# Reshaping a minibinder against a helix-turn-helix domain protein

The surface that the binder covered spanned three helical stretches of the target and the loops beside them. One stretch was rich in charged side chains, while the other two offered valines, leucines and prolines, with an arginine and a tryptophan in the loop beyond. The target was a helix-turn-helix domain protein from Pseudonocardiaceae, and the sequence used may represent a single domain of it.

Target sequence: MPHSDPEIARAVEEFALSLRRARREAGEPSLRELAHRTRPRGSISTFQRAFAGSALPSWDTVDALLRAGLGQPAGQVDAVWRPRWIVVKDLLSPLGGSATSGRSAPVLSLAAATGRRWSA

The binder was a minibinder of 68 residues in three helices.

Starting sequence: MTEEDVREIFRFVIRLLRRARSARVYRRLLRQARSFYEHFAEAFRRERGREPSEEDFRRFIREVAREA

Co-folded model of the target and the binder:
């Protein structure tokens, strides 16, 4: 999808918020310092856009930012951040296929917890 | 993957579910979240030594949703 979809923009914004929280927890290093730590994988402008939430960064950018920039353990990046990124990426670029299984307990529990009612 | 890691994944997913404004995006997010259930079950088995029940997962999700 080459156009911005407001629903998908919200998911990108949530991912960016998670990145900004991680930056704060790491002592809020400057964009200049992050670019230095991640060279040549990252840049000031790339990280500025990632934190602003204007677009979903490439996985390579996110990986470099978290590991080399923010000092996160590789295990946590792979276990937590990659799944978060994939969730958002799949909204942007669905892989296709219609493998729908019936409703399962996890789906029903999540639906109940969010309390959403839908009308067309 | 630890129980805390699984909690962080579901916390993020729940935030997205709450912000979704169309049924299409909401259903897609639910389908994605289903793929993480096995991570919850594996962590639960490791920590508690038994299979999680539907009530165990419901309780887990309620707790995470309260935190999200």
């Amino acid at each position: 999808m080459p156009h911005s979809d407001p629903e998908i923009a919200r998911a990108v914004e949530e991912f960016a918020l998670s990145l900004r929280r991680a930056r704060r927890e790491a002592g809020e290093p400057s964009l200049r310092e992050l670019a230095h730590r991640t060279r040549p994988r990252g840049s000031i402008s790339t990280f500025q856009r990632a934190f602003a939430g204007s677009a979903l960064p490439s996985w390579d950018t996110v990986d470099a930012l978290l590991r080399a920039g923010l000092g996160q353990p590789a295990g946590q990046v792979d276990a937590v951040w990659r799944p978060r990124w994939i969730v958002v990426k799949d909204l942007l670029s669905p892989l296709g296929g219609s493998a729908t299984s019936g409703r399962s307990a996890p789906v029903l529990s999540l639906a109940a917890a969010t309390g959403r009612r839908w009308s067309a | 993957m630890t129980e805390e890691d699984v909690r962080e994944i579901f916390r993020f997913v729940i935030r997205l579910l709450r912000r979704a404004r169309s049924a299409r995006v909401y259903r897609r997010l639910l389908r994605q979240a289903r793929s993480f259930y096995e991570h919850f079950a594996e962590a639960f088995r490791r920590e508690r030594g038994r299979e999680p029940s539907e009530e165990d997962f419901r309780r887990f999700i309620r707790e995470v949703a309260r935190e999200a």

Every structure and every verdict on binding came from prediction, not measurement. Each step made one change to the incumbent, the best design up to that point, and the change was carried forward only if it improved predicted binding.

## Beside the target's C-terminal loop

Step 1 made Y26P in helix 2, and the variant was less likely to bind, by the model. The tyrosine had hydrogen-bonded to target T114 and rested against R116 and W118, whereas proline reached only W118. Several other contacts rearranged, and binder L17 lost its backbone hydrogen bond to target R116. Proline is short and lacks the amide hydrogen a helix uses, so it may have disturbed both packing and backbone.

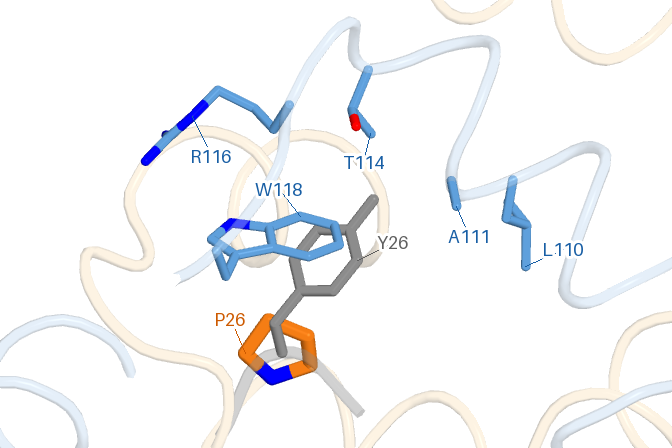
Y26P near target T114, R116 and W118, with the old side chain gray, the new one orange and target residues blue. The close-ups each come from a single predicted structure, whose polar contacts are dashed; only those that persist from model to model count as bonds in the text.

Step 2, R18K near the end of helix 1, left predicted binding about the same. Arginine and lysine each made a backbone hydrogen bond with target R116. With both that bond and the positive charge preserved, the swap probably altered little that the target touched.

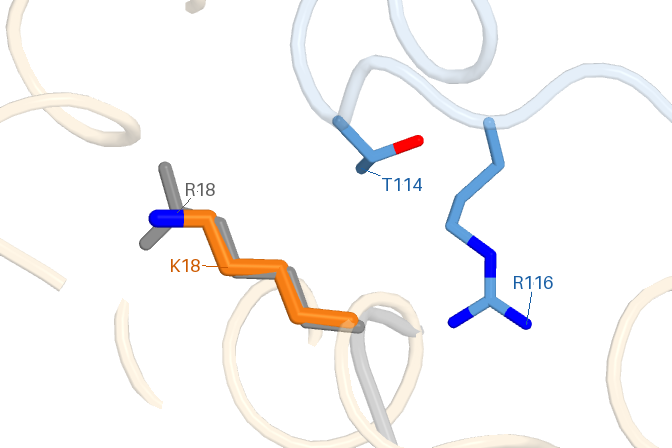
R18K beside target T114 and R116.

In step 3, Y26L gave a design about as likely to bind as the incumbent, by the model. Leucine stayed against target R116 but gave up W118 and the hydrogen bond to T114. That bond therefore appeared dispensable, which suggested that proline had suffered from its effect on the backbone or its failure to reach R116.

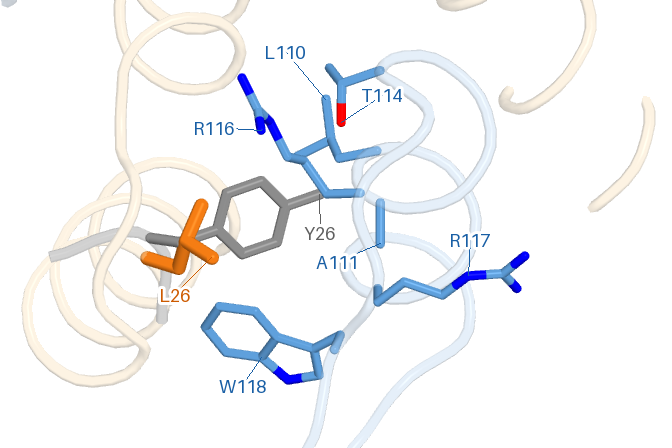
Y26L with target T114, R116 and W118.

## Helix 1 and the flanks of the interface

Step 4 introduced E8D in helix 1 and was expected to yield a weaker binder. The glutamate had formed a salt bridge with target R84, while aspartate only grazed R84 and V80. Aspartate carries the same charge on a chain one carbon shorter, so the likely problem was reach.

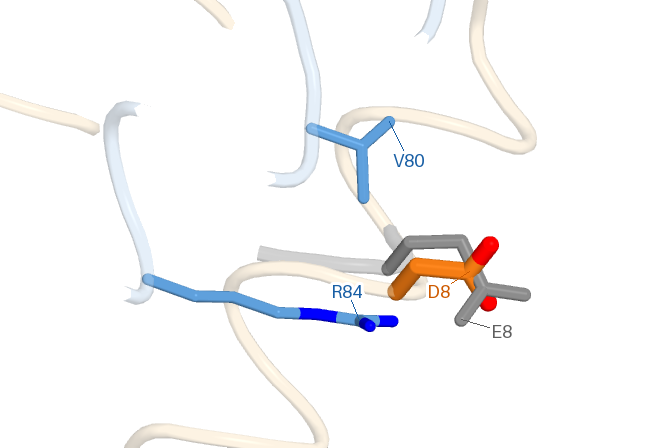
E8D next to target V80 and R84.

With I9L, one position along, step 5 made binding less likely in the model. Both side chains lay against target P83, so the local contact did not explain the result. Farther away, binder R19 lost touch with target R10, and binder Q32 lost its hydrogen bond to target D90, though neither was a clear cause.

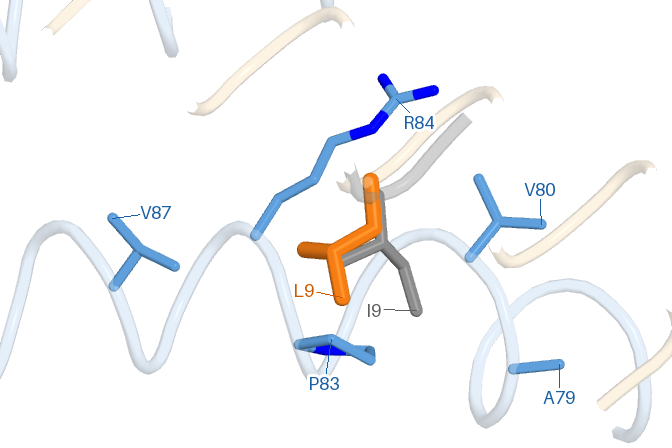
I9L among target V80, P83, R84 and V87.

Step 6 placed A23R at the start of helix 2, with no real effect on expected binding strength. Arginine leaned on target W118 as alanine had, and binder R18 picked up a contact with target T114. The position seemed to have room for a long, charged side chain but offered it no new partner.

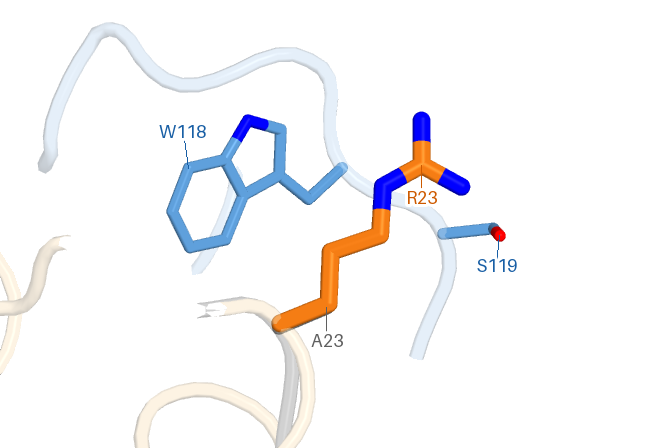
A23R beside target W118 and S119.

The helix 1 change L17M, in step 7, was expected to give neither a stronger nor a weaker binder. Leucine had touched target L110 and T114 and made a backbone hydrogen bond to R116, and methionine retained only T114. Meanwhile, binder R18 gained contacts with target A113 and T114, and binder I9 with target V80, which may have offset the losses.

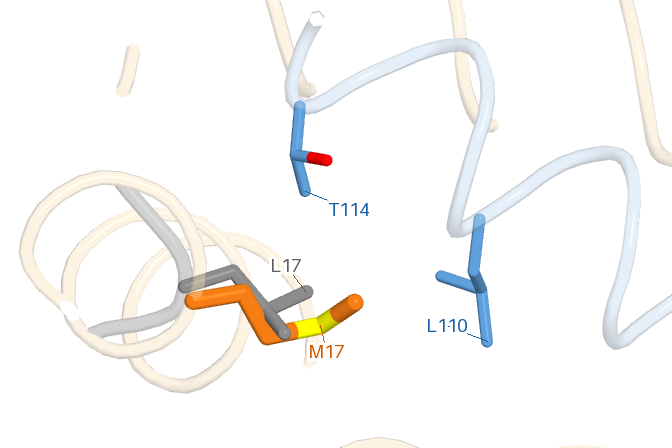
L17M with target L110 and T114.

Step 8 tried F12Y in the middle of helix 1, and the design was far less likely to bind, by the model. Phenylalanine had nestled among target E14, F15, R84 and V88, bridging two helical stretches. The tyrosine variant could not be placed reliably on the target, so its contacts were unknown. One plausible reading was that the site had neither space nor a hydrogen-bonding partner for the added hydroxyl.

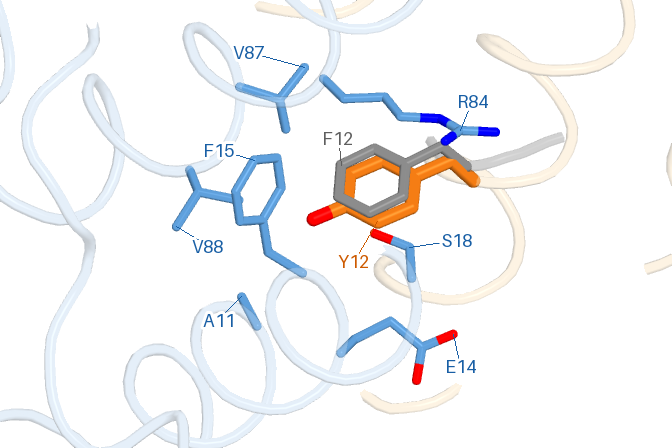
F12Y amid target E14, F15, R84 and V88.

Predicted binding held roughly level in step 9, which made F57W in helix 3. Phenylalanine had covered target P106 and S109, but tryptophan merely brushed P106, and binder E54 lost its contact with target A105. That the design tolerated this looser packing suggested a modest role for this flank.

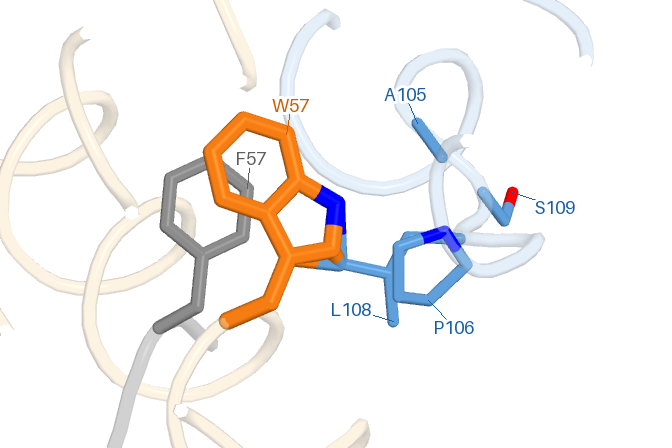
F57W near target A105, P106 and S109.

## The binder's arginines and their neighbours

Step 10, R28I in helix 2, produced what was expected to be a weaker binder. Arginine had both lain against target L91 and hydrogen-bonded to its backbone. Isoleucine kept the nonpolar contact, but its side chain had no donor for the bond. That loss may have contributed, along with lost packing between binder L17 and target L110 and between binder R19 and target R10.

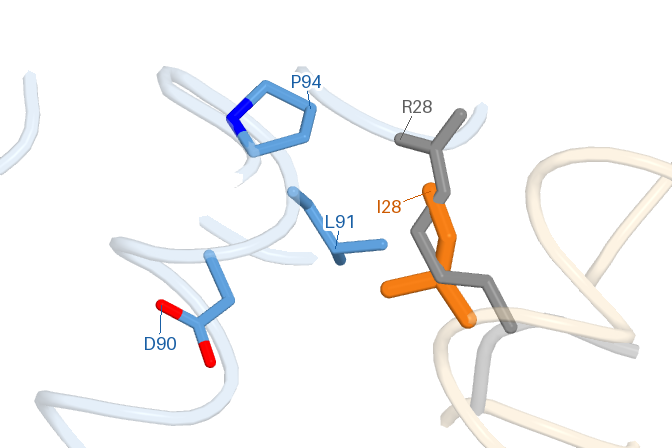
R28I beside target D90, L91 and P94.

Step 11 made R19N at the end of helix 1, and the modelled likelihood of binding stayed about where it was. Arginine had formed salt bridges with target E13 and E14 while sitting close to the positive R10. Asparagine replaced all of this with a hydrogen bond to E14. Attraction and repulsion were removed together and perhaps cancelled out.

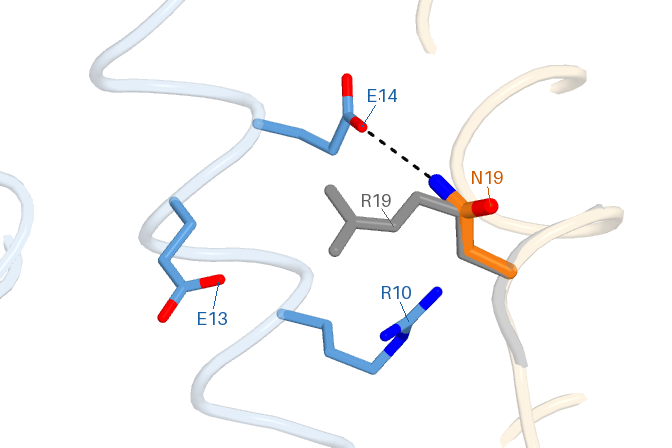
R19N with target R10, E13 and E14.

After R15H in step 12, a turn earlier in the same helix, the model made binding less likely. Histidine removed a like-charge pairing with target R21 and both touched and hydrogen-bonded to target E14. However, binder F12 lost its own contact with E14, and binder R19 its packing against target R10. The new bond may have come at the expense of more useful packing.

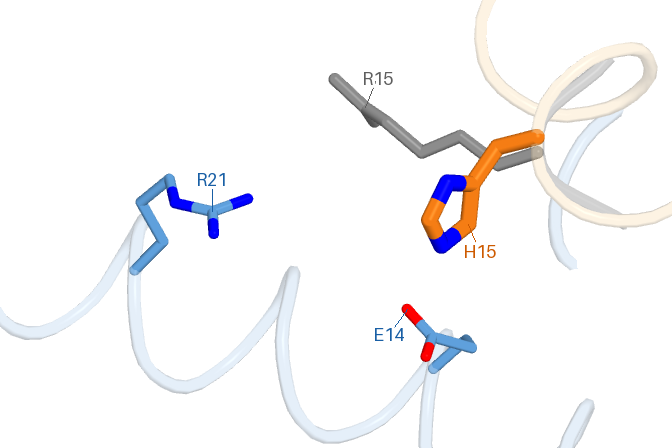
R15H near target E14 and R21.

Step 13 brought V13M to helix 1 and left expected binding strength essentially unchanged. Methionine settled against target V87, which valine had scarcely reached. Elsewhere, binder I9 gained a contact with target V80, but binder R28 and Q32 lost their hydrogen bonds to target L91 and D90, possibly balancing the extra packing.

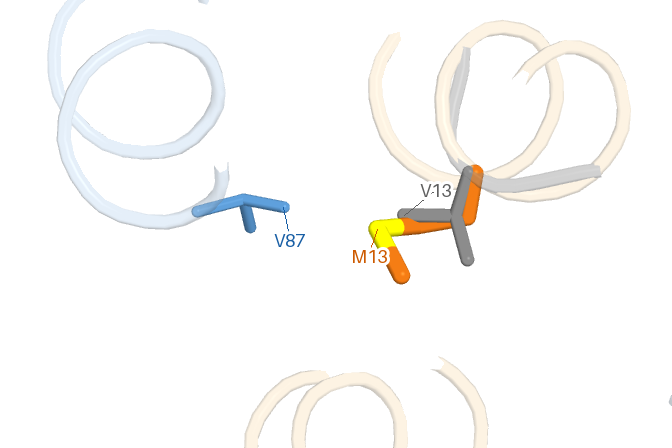
V13M beside target V87.

## The binder's first connecting loop and helix 2

Step 14 made R21S in the loop between helices 1 and 2, and the design was more likely to bind, by the model. The binder's arginine had made a backbone hydrogen bond to target E7 and pressed against E7 and R10, bringing two positive charges together. Serine only skimmed target E7, R116 and W118. Since contact decreased, relief of repulsion from R10 was the likeliest explanation. The R21S design became the incumbent.

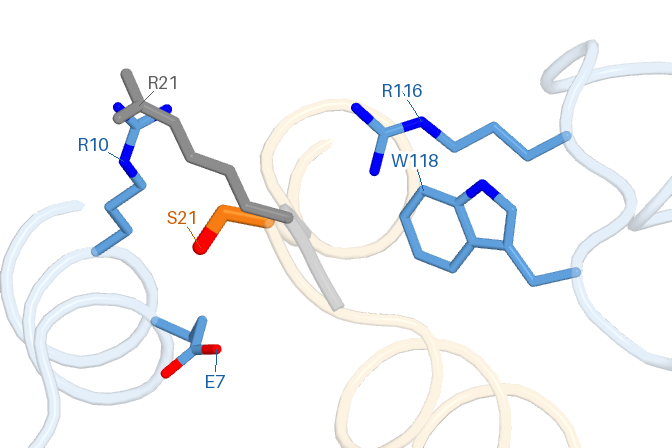
R21S among target E7, R10, R116 and W118.

Step 15 added Q32H in helix 2, giving a binder expected to be weaker than this new incumbent. Glutamine had by then been resting on target V87. Histidine kept that contact and added packing and a hydrogen bond with D90, while target V107 traded binder R34 for binder A33 as a neighbour. These contacts did not account for the decline.

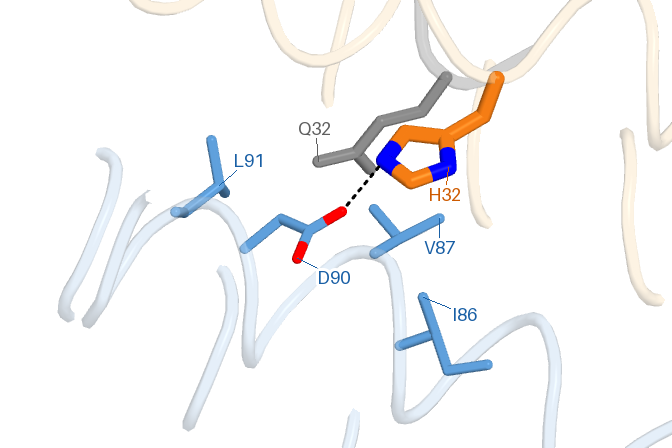
Q32H near target V87, D90 and L91.

In step 16, S21A in the loop was expected to make a stronger binder. Alanine sat against target E7, which serine had hardly touched, and binder R34 gained a hydrogen bond to the backbone of target S101. A small nonpolar side chain probably recovered some packing without restoring arginine's repulsion. The change was carried forward.

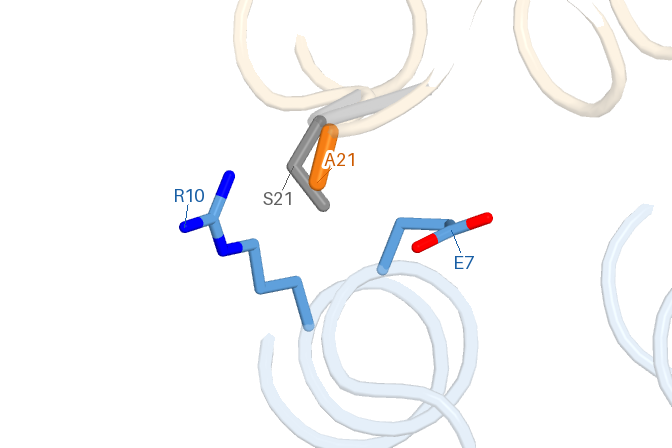
S21A beside target E7 and R10.

Step 17 put L30Q into helix 2 and left the design far less likely to bind, by the model. Leucine had fitted against target V107 and L110, whereas glutamine made only glancing contact with V107. Binder I14 also parted from target L110, binder R24 lost a salt bridge to target E7, and binder R34 lost its bond to target S101. A polar amide was probably a poor match for this hydrophobic patch.

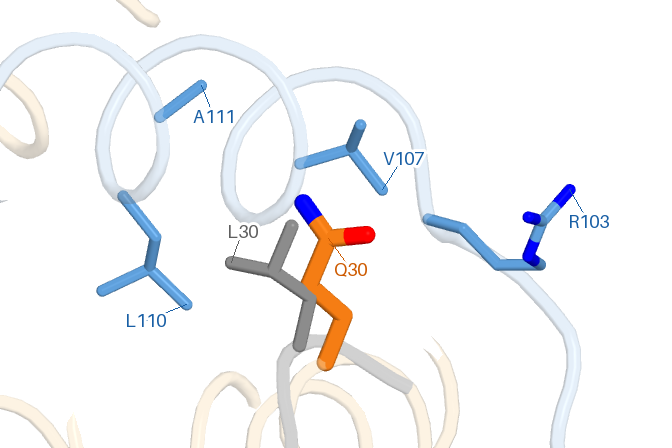
L30Q with target V107, L110 and A111.

## The interface as a whole

The best design was the incumbent from step 16. It differed from the start only by R21A, reached by way of serine, and was expected to be a far stronger binder than the starting design.

Final sequence: MTEEDVREIFRFVIRLLRRAASARVYRRLLRQARSFYEHFAEAFRRERGREPSEEDFRRFIREVAREA

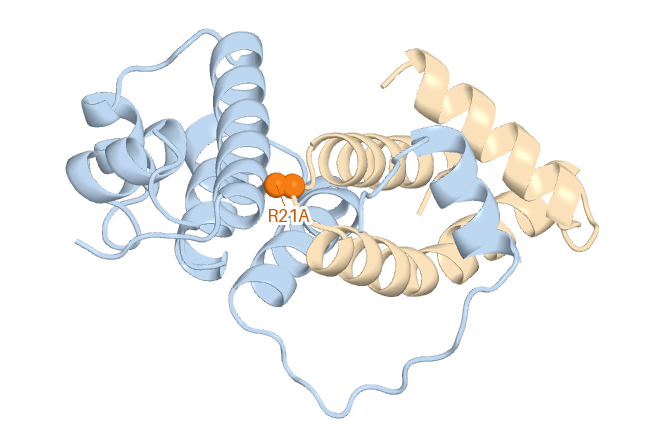
The final complex, with the target pale blue, the binder pale orange and the side chain changed by R21A as orange spheres.

The predictions favored hydrophobic anchors at two binder positions: F12 among target E14, F15, R84 and V88, and L30 against target V107 and L110. Added polarity at either brought the largest predicted setbacks. Around these anchors, they favored keeping binder E8, long enough to reach target R84, and binder R28, able to bond to the backbone of target L91. Binder I9, R15 and Q32 also fared better than their replacements, for less certain reasons.

At binder position 21, near target E7 and R10, the model preferred a small, uncharged side chain, with alanine ahead of serine and serine ahead of arginine. Position 26 accepted tyrosine or leucine, and positions 13, 17, 18, 19, 23 and 57 each tolerated the one alternative tried. By these predictions, the main things to avoid were polar groups at the hydrophobic anchors, a shortened acid at position 8, proline at position 26 and a positive charge at position 21.